The target is an acylphosphatase from Planctomycetota.

Target sequence: MQTCKHVHYRGRVQGVGFRMTTKRIAEGFAVTGYVRNLPDGGVEVVASGESGEVAAFLAAVSERMGSLIREQTMADVACDSFSSFEIRI

Starting antibody Fv, each chain numbered sequentially: VH: EVQLQQSGAELVKPGASVKLSCKASGYNFLVHFMHWVKQRPGRGLEWIGRIFPAEDYTKYNLKFKSKATLTVDKPSSTAYMQLSSLTSEDSAVYYCARENFLLPPLLAYWGQGTTLTVSS VL: QAVVTQESALTTSPGETVTLTCRSSTGAVTTSDHANWVQEKPRHLFTGLIGGTSNRAPGVPARFSGSLIGNKAALTITGAQTEDEAIYFCALFSNATYVFGGGTKLTVL

Predicted complex (target, then binder):
């Protein structure tokens, strides 16, 4: 089953290699989407793929960067078409 | 340091099942894929599948979908592969392997292998 | 399911540059296939060399490089050494599936 998730990360998440690390993690999962810095100082991730794949990807992000994340919020979003997982400006 | 310790060699009869183990240490077992790979002489490597322990999420090579079952025991950080309805074609060395933490999906950490011999 | 094809054997000499290739039956290899390279030395000693097409794992000598050449993934050893004699497997990762090639036996004489 395909799923599409939006996650908003807050904490010490900008200027610390969060986006590059997230992209590197994504290369080990069958997910598409993007990671982007937000004007509020947070980072957003949009991930699309099979539900188990997306869940595993987001769990891996939280494990690898959990000390930088103060809080996060997750929502289902419309599935846009992505060809890869990229850093978006 | 990442270590993957596999169970010892197995000699089994055709038609039986076997369960191979891979005990992991030196990292957070729950949030990294564990892969299983088959090696036969002259046949190279064949990817069997992978499991993400935290979610019990598995993906199999279609060729092995009815042959192999991947599971984990989370408290002991141990991955298992059960092979069913064994034939001589299942005689091989089987490896568990974990992806590189910085370069997924590269399989950078390998167990020592378990030799399975299926013999009548 | 894709078939990944590699040269079965190659021979080179110390100091020479050699390139191993990795072809997919389904089409051109792209960065989305996440080509990676593993070295097997005697007694089942496996070492991951290159992931993500071109990224060298920590501790892997700089003489190893990964790239896309034409429709194939490639592993280039610039200035081969006798210790590089081994079997080299490429693998592609696509749609959550991992496909190994048959391996290339590299002899360094």
């Amino acid at each position: 089953m395909q799923t599409c998730k939006h996650v908003h990360y807050r904490g010490r998440v900008q200027g610390v290699g969060f986006r590059m690390t997230t992209k590197r993690i994504a290369e080990g999962f069958a997910v598409t989407g993007y990671v982007r810095n937000l004007p509020d100082g947070g980072v957003e991730v949009v991930a699309s793929g099979e539900s188990g794949e997306v869940a595993a990807f987001l769990a891996a992000v939280s494990e690898r960067m959990g000390s930088l994340i103060r809080e996060q919020t997750m929502a289902d979003v419309a599935c846009d078409s992505f060809s890869s997982f990229e850093i978006r400006i | 340091e990442v270590q993957l310790q596999q169970s010892g060699a197995e000699l089994v009869k055709p038609g039986a099942s076997v369960k191979l183990s891979c005990k992991a240490s030196g990292y957070n077992f729950l949030v990294h894929f564990m892969h299983w790979v088959k090696q036969r002489p002259g046949r190279g490597l064949e990817w069997i599948g992978r499991i993400f322990p935290a979610e019990d999420y598995t993906k199999y090579n279609l060729k092995f979908k009815s042959k192999a079952t991947l599971t984990v025991d989370k408290p002991s950080s141990t991955a298992y592969m059960q092979l069913s309805s064994l034939t001589s074609e299942d005689s091989a060395v089987y490896y568990c392997a974990r992806e590189n933490f910085l370069l997924p999906p590269l399989l950078a950490y390998w167990g020592q292998g378990t030799t399975l011999t299926v013999s009548s | 399911q894709a078939v990944v094809t590699q040269e079965s054997a190659l021979t080179t000499s110390p100091g020479e540059t050699v390139t191993l290739t990795c072809r997919s039956s389904t089409g051109a290899v792209t960065t989305s296939d996440h080509a990676n390279w593993v070295q097997e030395k005697p007694r089942h000693l496996f070492t991951g060399l290159i992931g993500g097409t071109s990224n060298r794992a920590p501790g892997v000598p700089a003489r190893f490089s990964g790239s896309l050449i034409g429709n194939k993934a490639a592993l280039t050893i610039t200035g081969a050494q006798t210790e590089d004699e081994a079997i080299y497997f490429c693998a592609l990762f696509s749609n959550a599936t991992y496909v190994f090639g048959g391996g290339t036996k590299l002899t360094v004489l």

All structures and effects on binding here are computed predictions, plausible but unmeasured.

## Variant 1: VH 52

Here VH F52L sharply lowers predicted binding, and the swap is dropped. In CDR-H2, Phe52 lies against Ala56 and Ala59 on a target helix; with leucine, no reliable complex emerges. Alanines leave a flat surface, which a broad ring probably covers better than a branched chain.

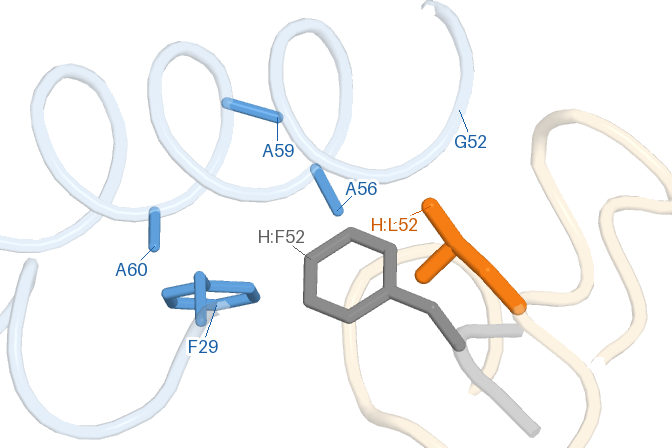
VH F52L near target Ala56 and Ala59, with the old side chain gray, the new one orange and target residues blue. Dashes in these pictures mark polar contacts in a single prediction; a bond that most other predictions lack is treated as absent in the text.

## Variant 2: VH 99, 101 and 102

The predicted effect of VH E99N/F101Q/L102R, all in CDR-H3, is favorable. Gln101 keeps the phenylalanine's packing against target Arg64 and adds a hydrogen bond to Glu63. Asn99 gives up a marginal contact with target Gly28. Arg102 brings a positive charge close to target Arg64, normally a penalty. No single swap can be credited, and all three carry forward.

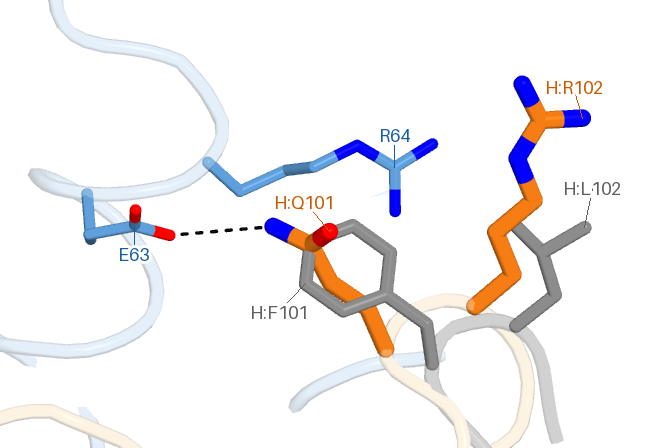
VH F101Q and L102R beside target Glu63 and Arg64.

## Variant 3: VH 102 and VL 93

The binder is altered by VH R102Q with VL F93L, and its modelled grip loosens greatly. Glutamine removes the like charge near target Arg64, while leucine replaces a CDR-L3 ring resting on target Gly28. The binder no longer docks convincingly. Either swap could be responsible, and neither is kept.

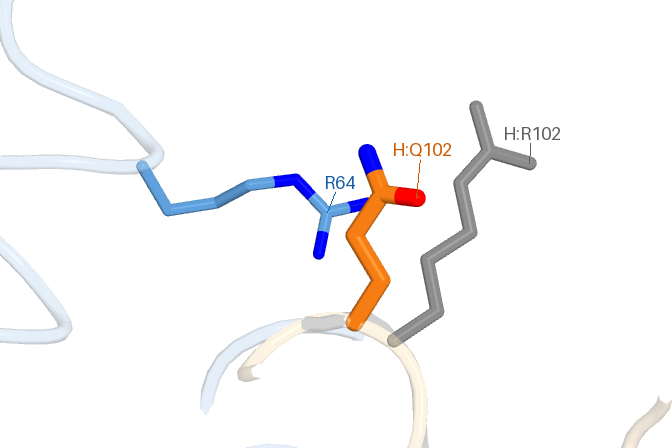
VH R102Q beside target Arg64.

## Variant 4: VH 50

VH R50Y lowers predicted binding steeply and is discarded. Arg50 in CDR-H2 forms a salt bridge with target Glu53 and a hydrogen bond to the Gly28 backbone. Tyrosine lacks the charge for that double role, which may explain why its placement on the target becomes uncertain.

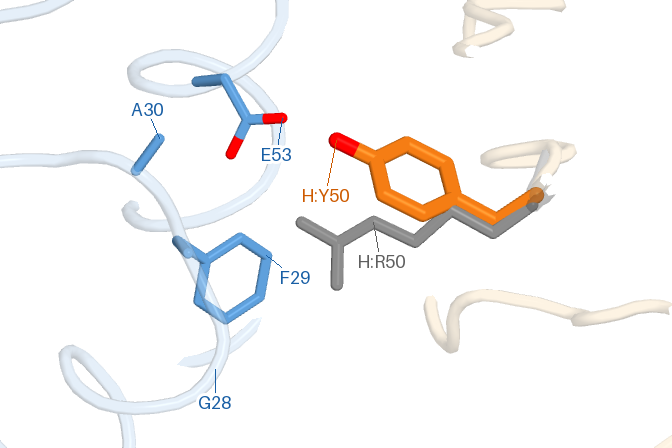
VH R50Y, overlaid on the earlier pose, near target Gly28 and Glu53.

## Variant 5: VL 93

For VL F93S, the computed verdict is unfavorable, so Phe93 stays. Serine cannot maintain the contact with target Gly28, and VH Pro104 and Pro105 lose their packing on target Ile25 and Glu27. Glycine leaves a helix backbone exposed, and a large ring seems well suited to covering it.

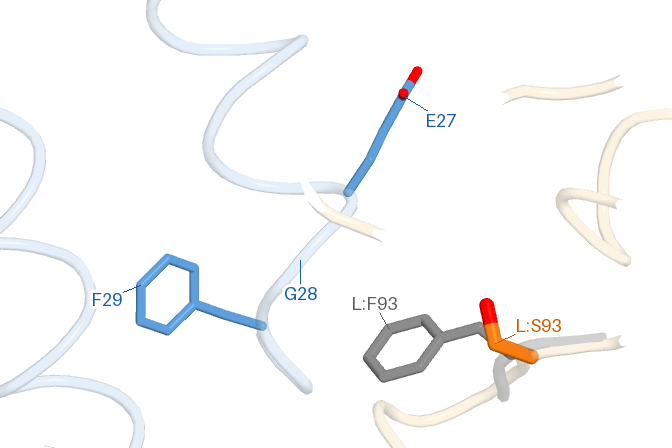
VL F93S near target Glu27, Gly28 and Phe29.

## Variant 6: VH 28, 33 and 104

With VH N28R/F33T/P104Y, the predicted hold is much weaker, and the set is dropped. Asn28 only grazes target Glu63, but Phe33 packs against target Phe29, and Pro104 nestles against Arg24, Ile25 and Gly28. The variant finds no dependable pose. Shrinking the ring or crowding the proline's niche could each account for this.

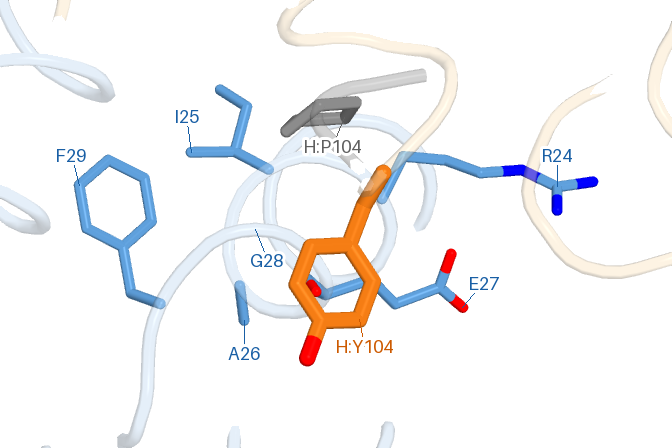
VH P104Y, overlaid on the earlier pose, along target Arg24 to Phe29.

## Variant 7: VL 55

Here VL N55T keeps predicted binding steady and is not adopted. Asn55 in CDR-L2 merely brushes target Arg24, and threonine makes no lasting contact. VH Pro105 also slips off target Glu27, suggesting that neither contact contributes much.

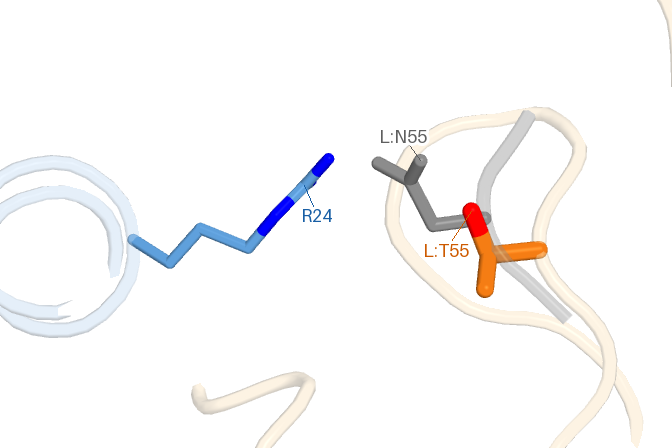
VL N55T near target Arg24.

## Variant 8: VH 33

VH F33R is computed to be strongly unfavorable and is set aside. The CDR-H1 ring that packs on target Phe29 gives way to a charged chain, and no credible complex remains. This spot appears to need nonpolar packing, despite the acidic target Glu53 nearby.

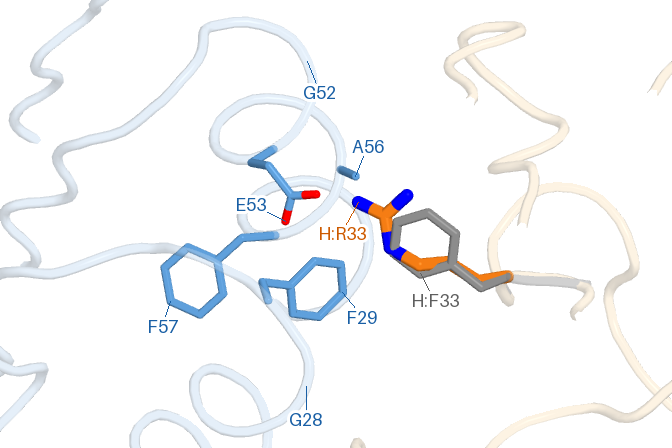
VH F33R, overlaid on the earlier pose, near target Phe29, Glu53 and Ala56.

## Variant 9: VH 57, VH 105 and VL 93

Combining VH Y57Q/P105L with VL F93L greatly loosens the predicted grip, and none is retained. Tyr57 hydrogen-bonds to target Glu50 and Glu53 while packing on Gly52 and Glu53. Glutamine can donate hydrogen bonds but offers no ring. Pro105 on target Glu27 and VL Phe93 on Gly28 change too, so the loss of a clear pose has no single identifiable cause.

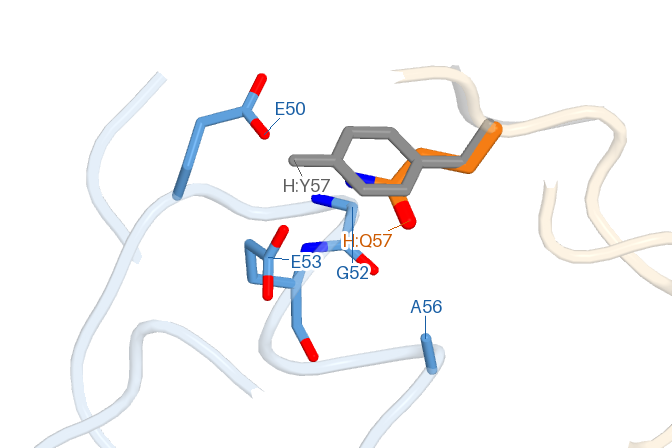
VH Y57Q, overlaid on the earlier pose, near target Glu50, Gly52 and Glu53.

## Variant 10: VH 31 and 104

VH V31G/P104S lowers predicted binding, and both swaps are dropped. Glycine gives up most of the valine's contact with target Glu63. Serine trades the proline's packing on target Arg24, Ile25 and Gly28 for a hydrogen bond to the Gly28 backbone. That bond apparently cannot repay the combined loss of packing.

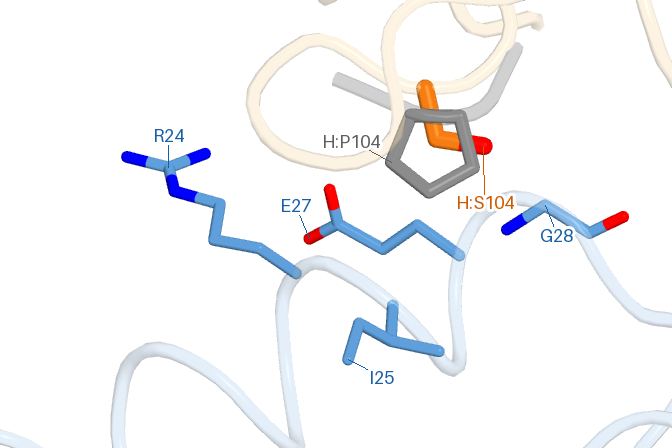
VH P104S near target Arg24, Ile25 and Gly28.

## Variant 11: VH 101, VH 105 and VL 55

The prediction for VH Q101A/P105Q with VL N55Y is neutral, leaving the best design so far unchanged. Ala101 loses the hydrogen bond to target Glu63 and most contact with Arg64. Gln105 keeps the packing on target Glu27 and adds a bond to its backbone, while VL Tyr55 makes no stable contact. Gains and losses may cancel.

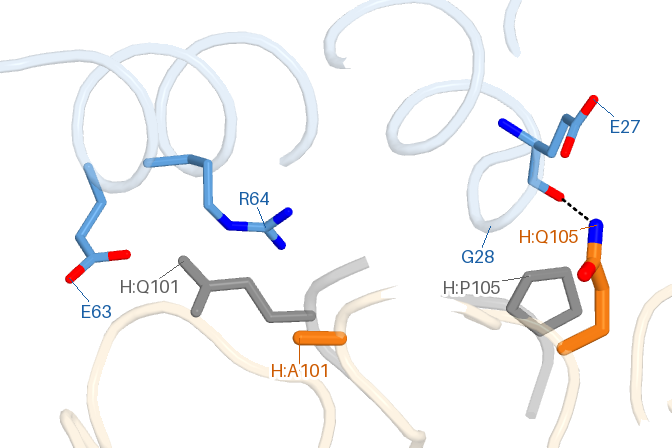
VH P105Q and Q101A near target Glu27, Glu63 and Arg64.

## Variant 12: VH 102

The binder is altered by VH R102L, and its modelled grip tightens greatly. The restored leucine packs against target Ile25 and Arg64, probably replacing charge repulsion with nonpolar contact, as an arginine's hydrocarbon stem allows. Leu102 carries forward. The gain in variant 2 thus seems to have come from E99N, F101Q or both, in spite of Arg102.

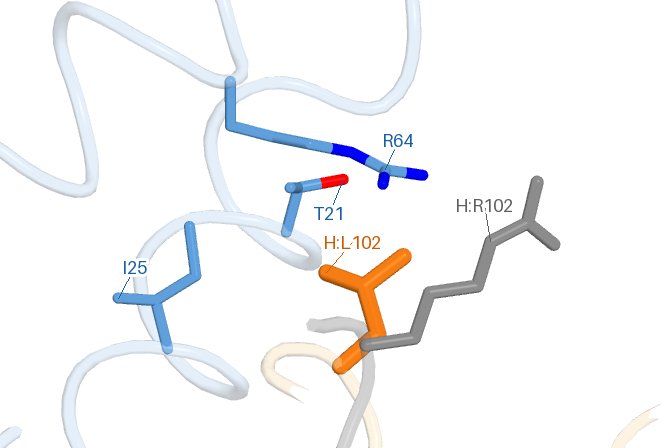
VH R102L near target Thr21, Ile25 and Arg64.

## Variant 13: VH 32 and 105

Here VH H32Y/P105E raises predicted binding, and both swaps are kept. Neither old residue holds a steady contact in the best design so far. Now Tyr32 packs on target Glu63 and Glu105 forms a salt bridge with target Arg24, while VH Val31, Phe33 and Phe52 gain contacts with the target's helical alanines. VH Asn28 loses a hydrogen bond to Glu63. The two swaps' shares cannot be separated.

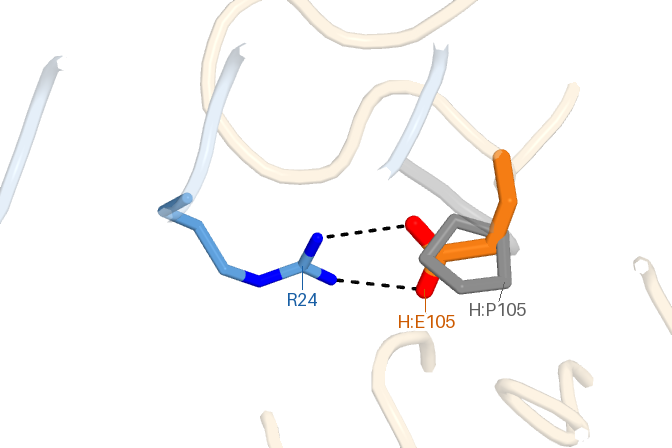
VH P105E beside target Arg24.

## Variant 14: VH 101 and VL 57

VH Q101F with VL A57M is predicted to be strongly unfavorable and is rejected. Phe101 packs on target Ile25 and Arg64 but forfeits the hydrogen bond Gln101 now makes to Arg64. VH Val31, Tyr32 and Phe52 also lose contacts along that helix. VL 57 stays clear of the target either way, so the bulky ring is the likelier, though unproven, cause.

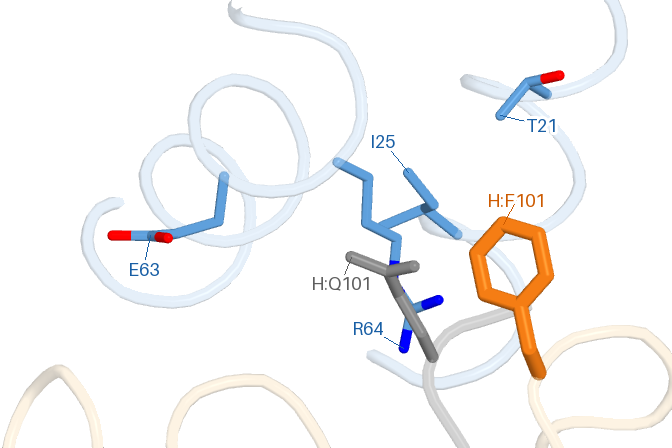
VH Q101F near target Ile25, Glu63 and Arg64.

## Variant 15: VH 102

With VH L102H, the computed grip is far looser, so leucine stays. Histidine still packs on target Arg64 and even hydrogen-bonds to it, but VH Gln101 loses its own bond to that residue and VH Pro104 leaves target Ile25. A polar ring here seems to disturb its neighbors more than it helps.

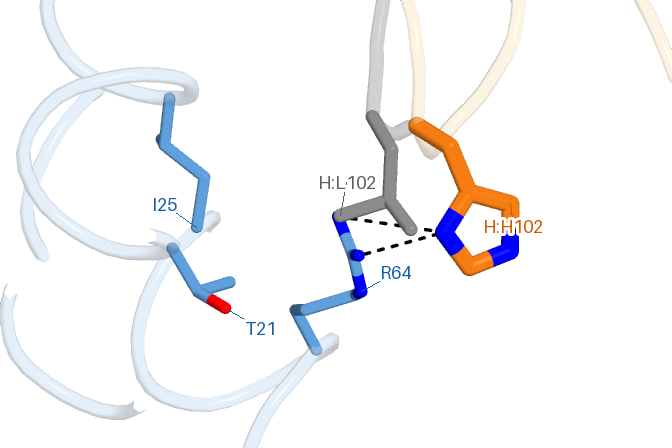
VH L102H near target Thr21, Ile25 and Arg64.

## What the target wants

The best design overall is variant 13, which differs from the start by VH H32Y/E99N/F101Q/P105E and is predicted to bind far better.

Final sequences: VH: EVQLQQSGAELVKPGASVKLSCKASGYNFLVYFMHWVKQRPGRGLEWIGRIFPAEDYTKYNLKFKSKATLTVDKPSSTAYMQLSSLTSEDSAVYYCARNNQLLPELLAYWGQGTTLTVSS VL: QAVVTQESALTTSPGETVTLTCRSSTGAVTTSDHANWVQEKPRHLFTGLIGGTSNRAPGVPARFSGSLIGNKAALTITGAQTEDEAIYFCALFSNATYVFGGGTKLTVL

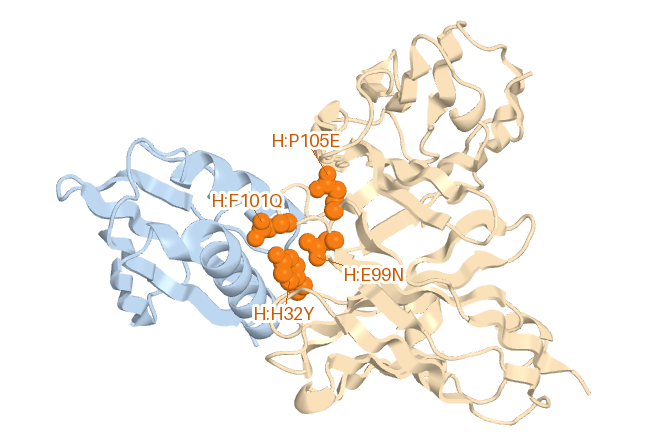
The final complex, with the target pale blue, the binder pale orange and side chains changed from the start as orange spheres.

The predictions favor aromatic rings over the target's small and nonpolar residues: VH Phe52 on Ala55, Ala56 and Ala59, VH Phe33 on Phe29 and Ala56, and VL Phe93 on Gly28. They also favor complementary partners for its charges, notably VH Arg50 with Glu53. Supported only by combined swaps are VH Glu105 opposite Arg24, VH Tyr57 bonding to Glu50 and Glu53, VH Val31 and Tyr32 against Glu63, and compact VH Pro104 over Ile25 and Gly28.

Beside target Arg64, the preferred pairing is a slender, polar glutamine at VH 101 and a nonpolar leucine at VH 102, while VL 55 seems to matter little. The predictions argue against arginine or histidine at VH 102, against replacing VH Arg50, and against giving up the central aromatic rings. A new hydrogen bond is no assurance of improvement when existing contacts are lost along with it.